A binder for the DUF305 domain-containing protein from an unclassified Chamaesiphon faces a chemically mixed surface. Its helices put greasy methionines and aromatic rings beside histidines and charged groups, so covering the nonpolar patches risks burying polar atoms without partners.

Target sequence: MSVGVASPAENRDFLTMMTAHHQMATQMSQMVLKTTKSPEIKTLAQSIVKTQTAEIGQMQQWYQSWYKSNL

The starting design, an 82-residue minibinder: MSMSEFARNYASSHQERKKELSKLADDINEGETENKKIDLKILKIIIKIMSASFRRFITFINKNDDDDDDDADDLLAAALAA

Computed backbone of the complex, before any changes:
Amino acid sequence: MSVGVASPAENRDFLTMMTAHHQMATQMSQMVLKTTKSPEIKTLAQSIVKTQTAEIGQMQQWYQSWYKSNL
Amino acid sequence: MSMSEFARNYASSHQERKKELSKLADDINEGETENKKIDLKILKIIIKIMSASFRRFITFINKNDDDDDDDADDLLAAALAA
């Protein structure tokens, strides 16, 4: 029975891809913020941007800590 | 913060956003402008991307941190529920 243990390369690739996905989601949400006239949609998009930005920061800290390099 | 704490915060935040989106979808579908409907569709796509990314993150945590309690499956279920 083999249980997968993530390799250093897999961990690095994961953080890289996950950060890029979050940045894309943030950018799309910011585009909605610029065009929406709905306060309710604006509130949700603002919440997404805030949360995703904080998560990007945490993933960047992990990357720096593990690989001594910046994303 | 730890990966387990991040996962808990992510799951909680993600579930909250899914609830907010569902409530907006219920309120907007009737008699709303085309622009609001397009904006809502874009937000639905963003949240689907976040759900897929979270599933991969939980798998990643399970491979890298076996010292914590075994709540990763519960967190995944909570984040993806509904």

All structures and outcomes here are computational estimates, not measurements. Each step mutates the binder and is compared with the parent sequence, the best design so far.

## Step 1: D39 and L43

The starting design has no reliably modelled placement, so these second-helix residues have no known partners. Is D39→E/L43→D expected to increase affinity?

Result: No, a decrease is expected. The variant also lacks a dependable pose, leaving the cause unclear.

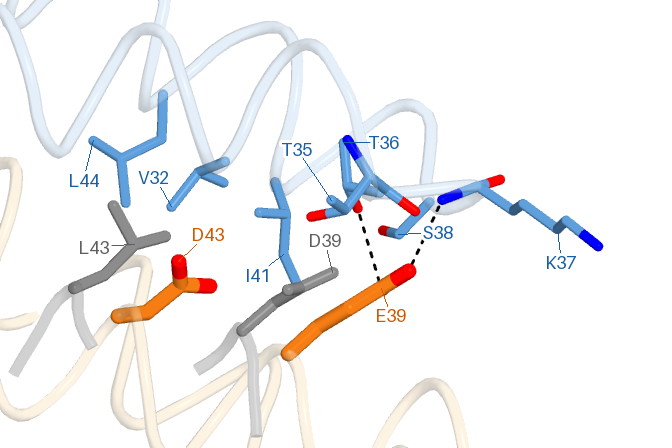
D39→E/L43→D near target V32, T36 and I41, with old side chains gray, new ones orange and target residues blue. Throughout, dashed lines are the polar contacts of just the one model drawn; the text counts only contacts that most of the models share.

## Step 2: D65

D65, late in the second helix, has no assignable contacts either. How does D65→Y affect the modelled bound state?

Result: It is essentially unaltered. Trading a charge for a ring leaves the placement uncertain.

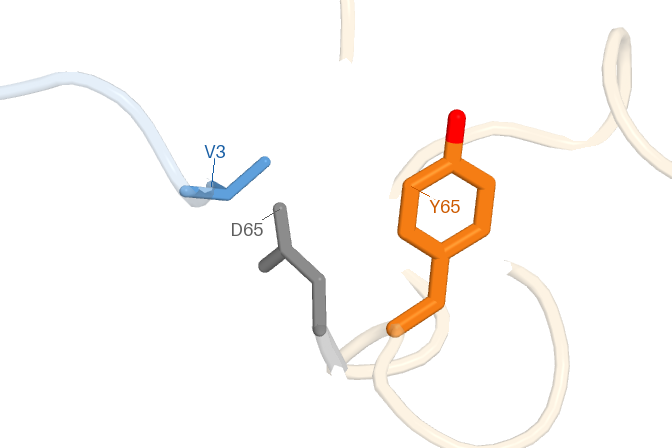
D65→Y near target V3, with the old binder laid onto the new pose.

## Step 3: I46, M50 and N64

These second-helix residues have no established partners. Is I46→W/M50→Y/N64→L predicted to be favourable or unfavourable for binding?

Result: Unfavourable. Extra hydrophobic bulk yields no convincing pose, and no single mutation can be blamed.

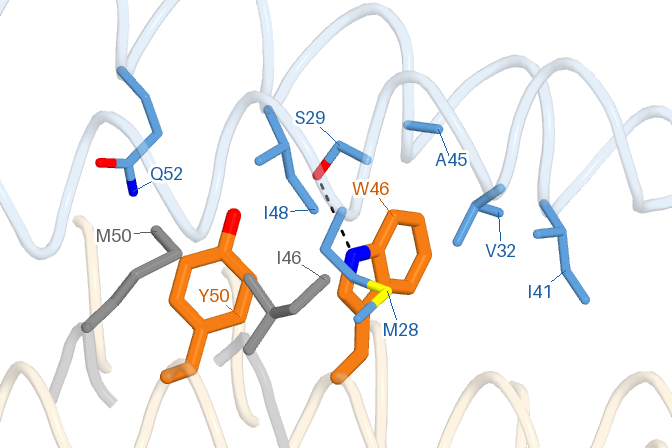
I46→W and M50→Y near target M28, S29, I48 and Q52.

## Step 4: M50

M50's contacts are still undefined. Is predicted binding preserved with M50→F alone?

Result: No, it is reduced. The model again fails to settle, so contacts offer no explanation.

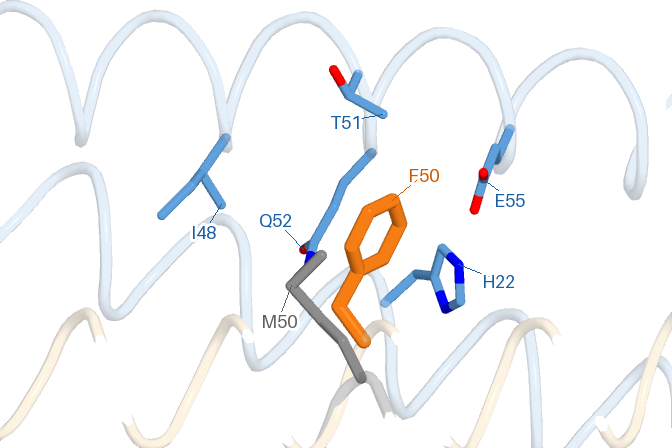
M50→F near target H22, I48 and Q52.

## Step 5: R56

R56 lies within the second helix, its partners unknown. What does R56→P do to computed binding strength?

Result: It is about the same. Proline usually disrupts helices, but an unplaced binder may have little to lose.

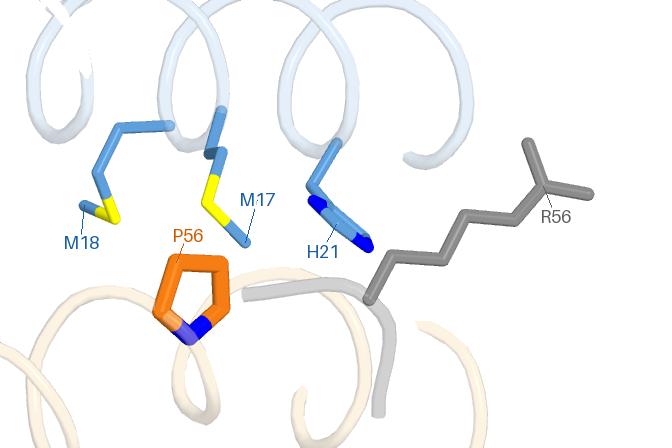
R56→P near target M17, M18 and H21, with the old binder laid onto the new pose.

## Step 6: F57

Neighbouring F57 likewise has no defined contacts. Is F57→A expected to increase affinity?

Result: Yes, a large increase is expected. The binder now docks convincingly, with A57 just grazing target F14 and M18. Alanine contributes so little itself that the phenylalanine was probably obstructing a close fit. This variant becomes the parent sequence.

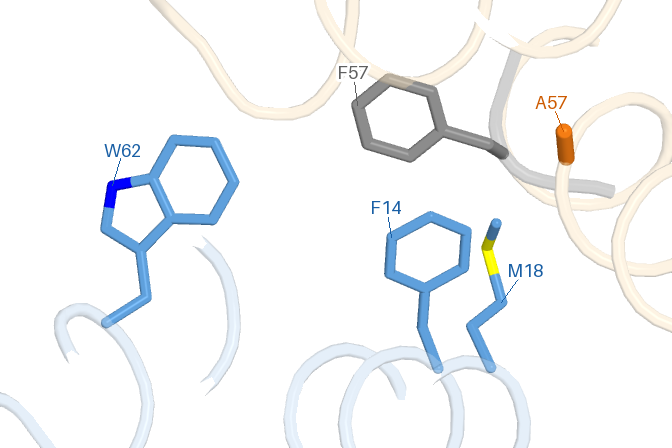
F57→A beside target F14, M18 and W62.

## Step 7: S53

Binder S53 rests against target M18 and hydrogen-bonds to H22. How does S53→W affect the modelled bound state?

Result: It is strongly destabilised. Tryptophan touches target M18, H21 and H22, but the hydrogen bond goes and the binder shifts. Binder L21 and I28 gain contacts, while M3 and F6 lose target F14. The ring seems too large for this spot.

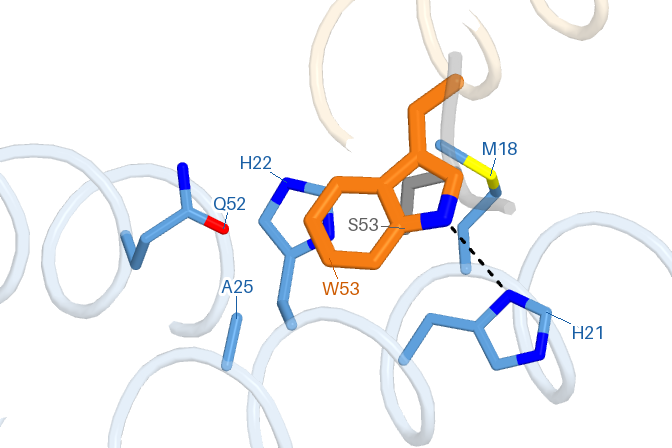
S53→W among target M18, H21 and H22.

## Step 8: S53 and R56

Close to S53 and its bond to target H22, binder R56 forms a salt bridge with D13 and touches F14, M17 and M18. Is S53→N/R56→K predicted to be favourable or unfavourable?

Result: Neither; it looks neutral. N53 hydrogen-bonds to target H21, H22 and the M18 backbone, while K56 keeps the salt bridge but loses F14. Gains and losses may cancel, or the new bonds may merely replace bonds to water.

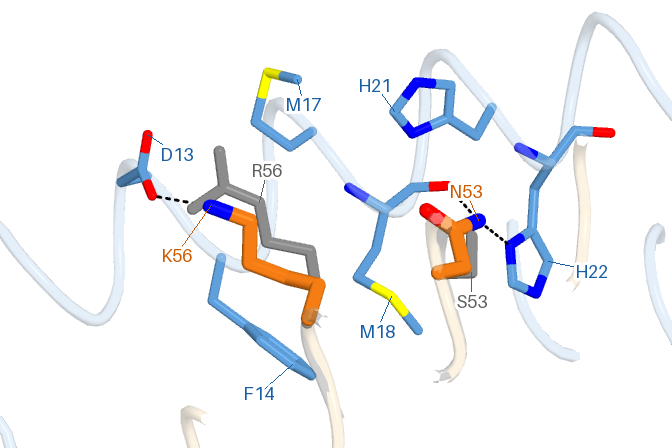
S53→N/R56→K beside target D13, M18, H21 and H22.

## Step 9: R17, K36 and D65

First-helix R17 hydrogen-bonds to target S47 and T51 and lies against I48. Binder K36 pairs with target E40 and touches S38, while D65 has no steady partner. Is predicted binding preserved with R17→F/K36→L/D65→Y?

Result: No, it is greatly reduced, and the pose becomes unreliable. Phenylalanine and leucine cannot supply the old hydrogen bonds and salt bridge, a plausible but unisolated cause.

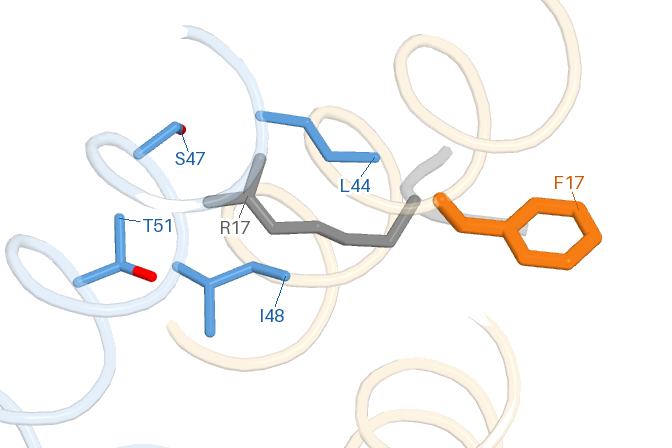
R17→F near target S47, I48 and T51, with the variant laid onto the parent's pose.

## Step 10: F6

On the first helix, F6 nestles among target F14, E55, Q58, M59 and W62. What does F6→L do to computed binding strength?

Result: It decreases. Leucine retains only E55 and W62, and binder Y10 and M50 lose contacts too. A broad ring apparently fills this space better.

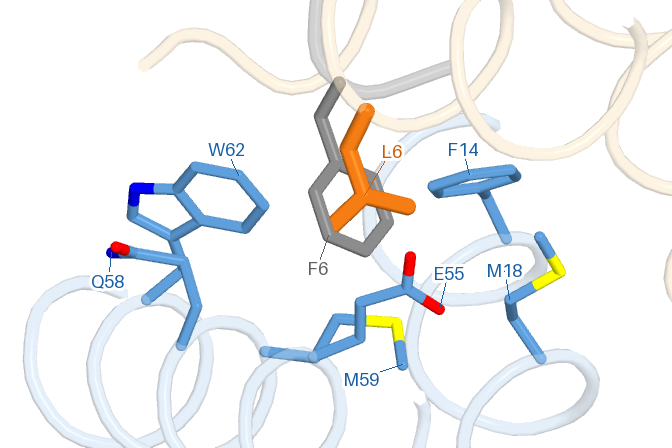
F6→L among target F14, E55, M59 and W62.

## Step 11: F60

Binder F60, on the second helix, leans against target F14. Is F60→A expected to increase affinity?

Result: No, a large decrease is expected, and the binder can no longer be placed reliably. The same swap helps at position 57, but this ring probably serves as an anchor.

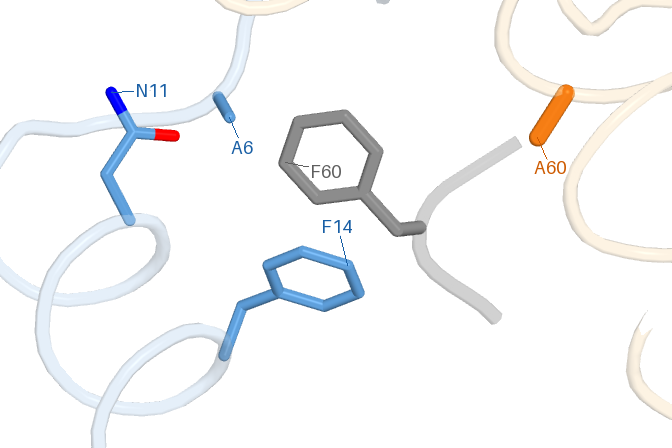
F60→A near target F14, with the variant laid onto the parent's pose.

## Step 12: L43, I49 and R56

Binder L43 touches target I41, I49 meets H21, M24 and A25, and R56 pairs with D13. How does L43→Y/I49→F/R56→N affect the modelled bound state?

Result: It is destabilised. Y43 moves to target L44, F49 trades H21 for M28, and N56 gives up D13 and F14. Binder R17 and E20 also lose contacts, so the larger rings may disturb the fit, though their roles cannot be separated.

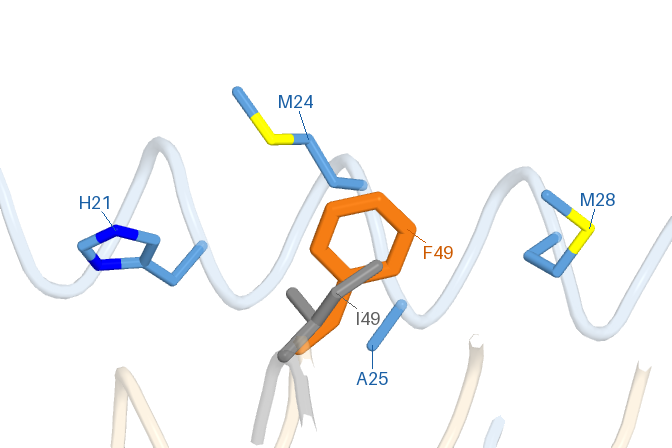
I49→F beside target H21, M24, A25 and M28.

## Step 13: S13 and R56

First-helix S13 has no steady partner, while R56 bridges to target D13 and touches F14, M17 and M18. Is S13→T/R56→D predicted to be favourable or unfavourable?

Result: Favourable. D56 keeps M17 and M18 and hydrogen-bonds to target H21 and the M18 backbone. Binder F6 gains M18, M50 loses A25, and T13 stays unengaged. The salt bridge is evidently dispensable, and the bond to histidine may help, though neither mutation is tested alone. Both join the parent sequence.

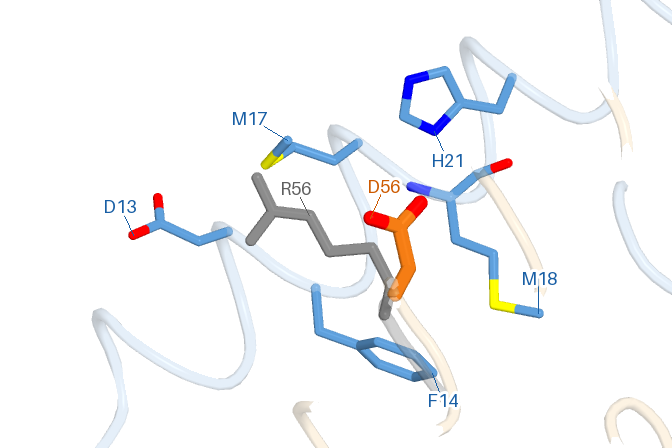
R56→D near target D13, M17, M18 and H21.

## Step 14: Y10, R17 and M50

Binder Y10 touches target M18, H22 and E55. R17 lies along L44 and I48 and hydrogen-bonds to S47, while M50 touches I48. Is predicted binding preserved with Y10→L/R17→Y/M50→F?

Result: Preserved and improved, so all three are carried forward. L10 keeps M18 and H22. Y17 spreads across L44, S47, I48 and T51, hydrogen-bonding to S47 and T51, and F50 reaches A25, I48 and Q52. Binder H14 gains bonds to target Q52 and E55, although S53 loses its bond to H22.

Tyrosine offers a ring plus the hydroxyl that phenylalanine lacks in step 9, which may suit this partly polar patch. Credit stays shared, especially as M50→F alone fares worse in the starting design.

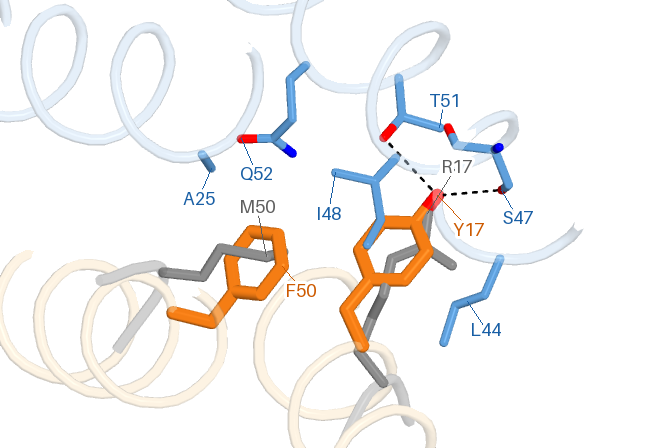
R17→Y and M50→F near target A25, S47, I48, T51 and Q52.

## Step 15: M3

Near the binder's N-terminus, M3 sits among target N11, F14, L15, W62 and W66. What does M3→N do to computed binding strength?

Result: It falls sharply, and no dependable pose remains. Short, polar asparagine is probably a poor substitute for flexible methionine in this largely hydrophobic pocket.

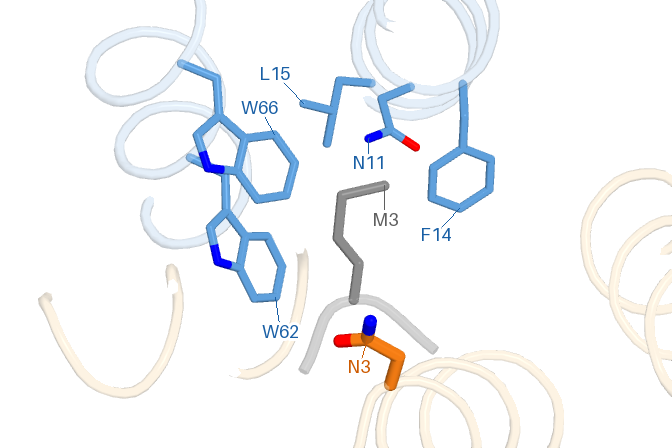
M3→N near target F14, L15, W62 and W66, with the variant laid onto the parent's pose.

## Step 16: D65

In the current parent sequence, D65 has no lasting target contact. Is D65→Y expected to increase affinity?

Result: No, little change is expected. Y65 only brushes target V3 and G4, and binder F60 gains A6. These contacts seem too peripheral to matter.

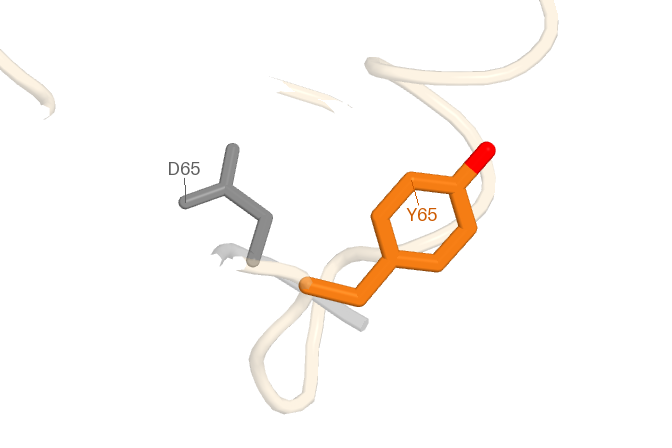
D65→Y, with no target residue close enough to be drawn.

## Step 17: D65 and A72

Like D65, third-helix A72 lacks a steady partner. How does D65→Y/A72→I affect the modelled bound state?

Result: It is essentially unaltered. Binder F60 and N64 pick up target A6, but neither new side chain engages the target, which likely explains the indifference.

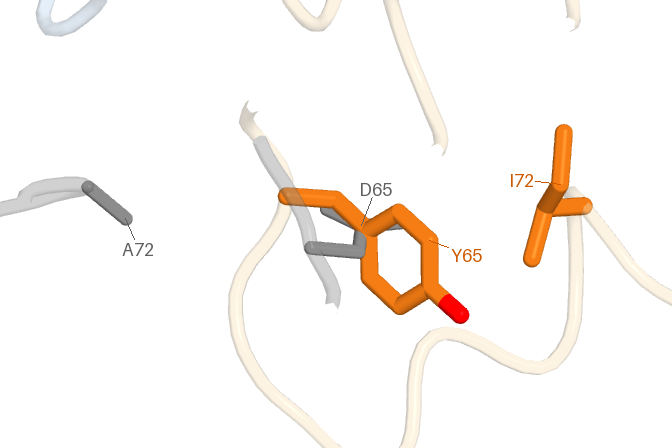
D65→Y/A72→I, with no target residue close enough to be drawn.

## Step 18: I38, A52 and F60

Binder I38 and A52 lightly touch target T35 and H21 respectively, and F60 rests on F14. Is I38→L/A52→Q/F60→L predicted to be favourable or unfavourable?

Result: Strongly unfavourable. Each new residue contacts the same partner, and binder K63 and N64 gain contacts, so the contacts do not explain the drop. Step 11 makes the lost F60 ring a suspect, without clearing the other mutations.

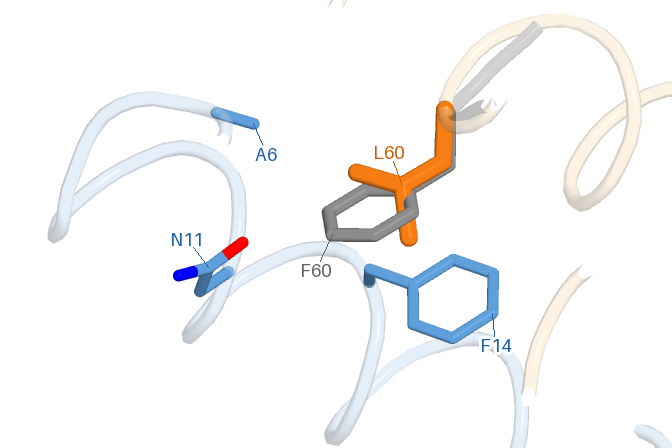
F60→L near target A6, N11 and F14.

## Step 19: I38 and D65

Binder I38 skims target T35, and D65 is unengaged. Is predicted binding preserved with I38→R/D65→Y?

Result: No, it is greatly reduced. R38 presses against target T35, Y65 grazes G4, and binder N35 loses target K37. Since D65→Y alone is neutral in this parent sequence, I38→R is the likely cause, perhaps because it puts positive charge near K37.

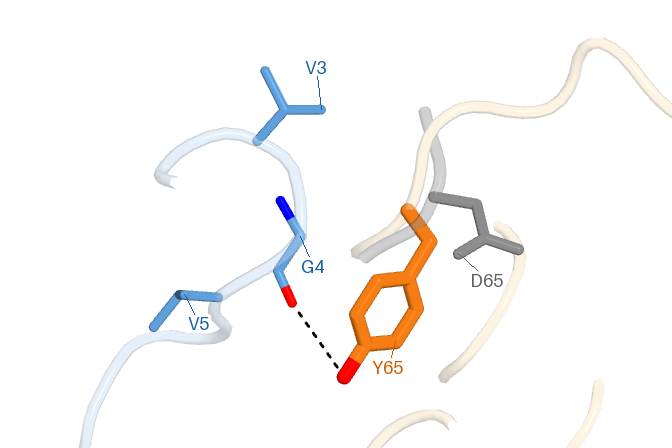
D65→Y near target V3, G4 and V5.

## What this target wants

The best design comes from step 14 and is predicted to bind far better than the start. It carries Y10→L/S13→T/R17→Y/M50→F/R56→D/F57→A.

Final sequence: MSMSEFARNLASTHQEYKKELSKLADDINEGETENKKIDLKILKIIIKIFSASFRDAITFINKNDDDDDDDADDLLAAALAA

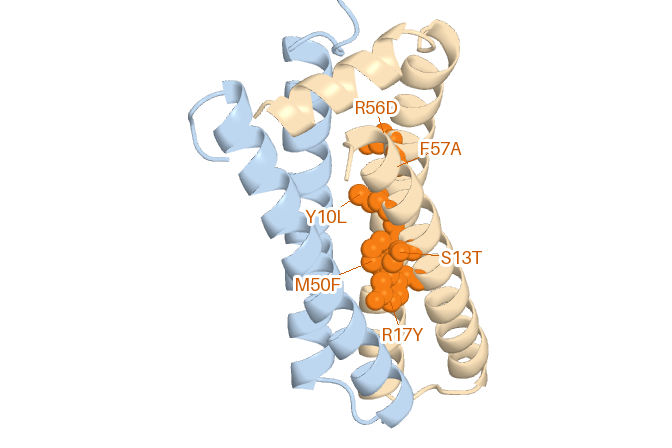
The final complex, target pale blue and binder pale orange, with side chains that differ from the start as orange spheres.

The predictions favour hydrophobic anchors: methionine at binder position 3 against target F14, L15, W62 and W66, phenylalanine at 6 against M59 and W62, and phenylalanine at 60 against F14. Between them and the far end of the site, binder L10, L21, L24, I42, I45, I46, I49 and F50 extend the nonpolar cover over target M18, M24, A25, M28, I41, L44 and I48, though none is shown to help on its own.

The best model also pairs polar groups: binder Y17 with target S47 and T51, H14 with Q52 and E55, and D56 with H21. Position 57 favours a small side chain, and 53 accepts serine or, alongside K56, asparagine.

The predictions argue against bulky rings at 53 and 57, smaller or polar replacements for the anchors, and probably arginine at 38. Added hydrophobic bulk at 65 and 72 brings no predicted benefit.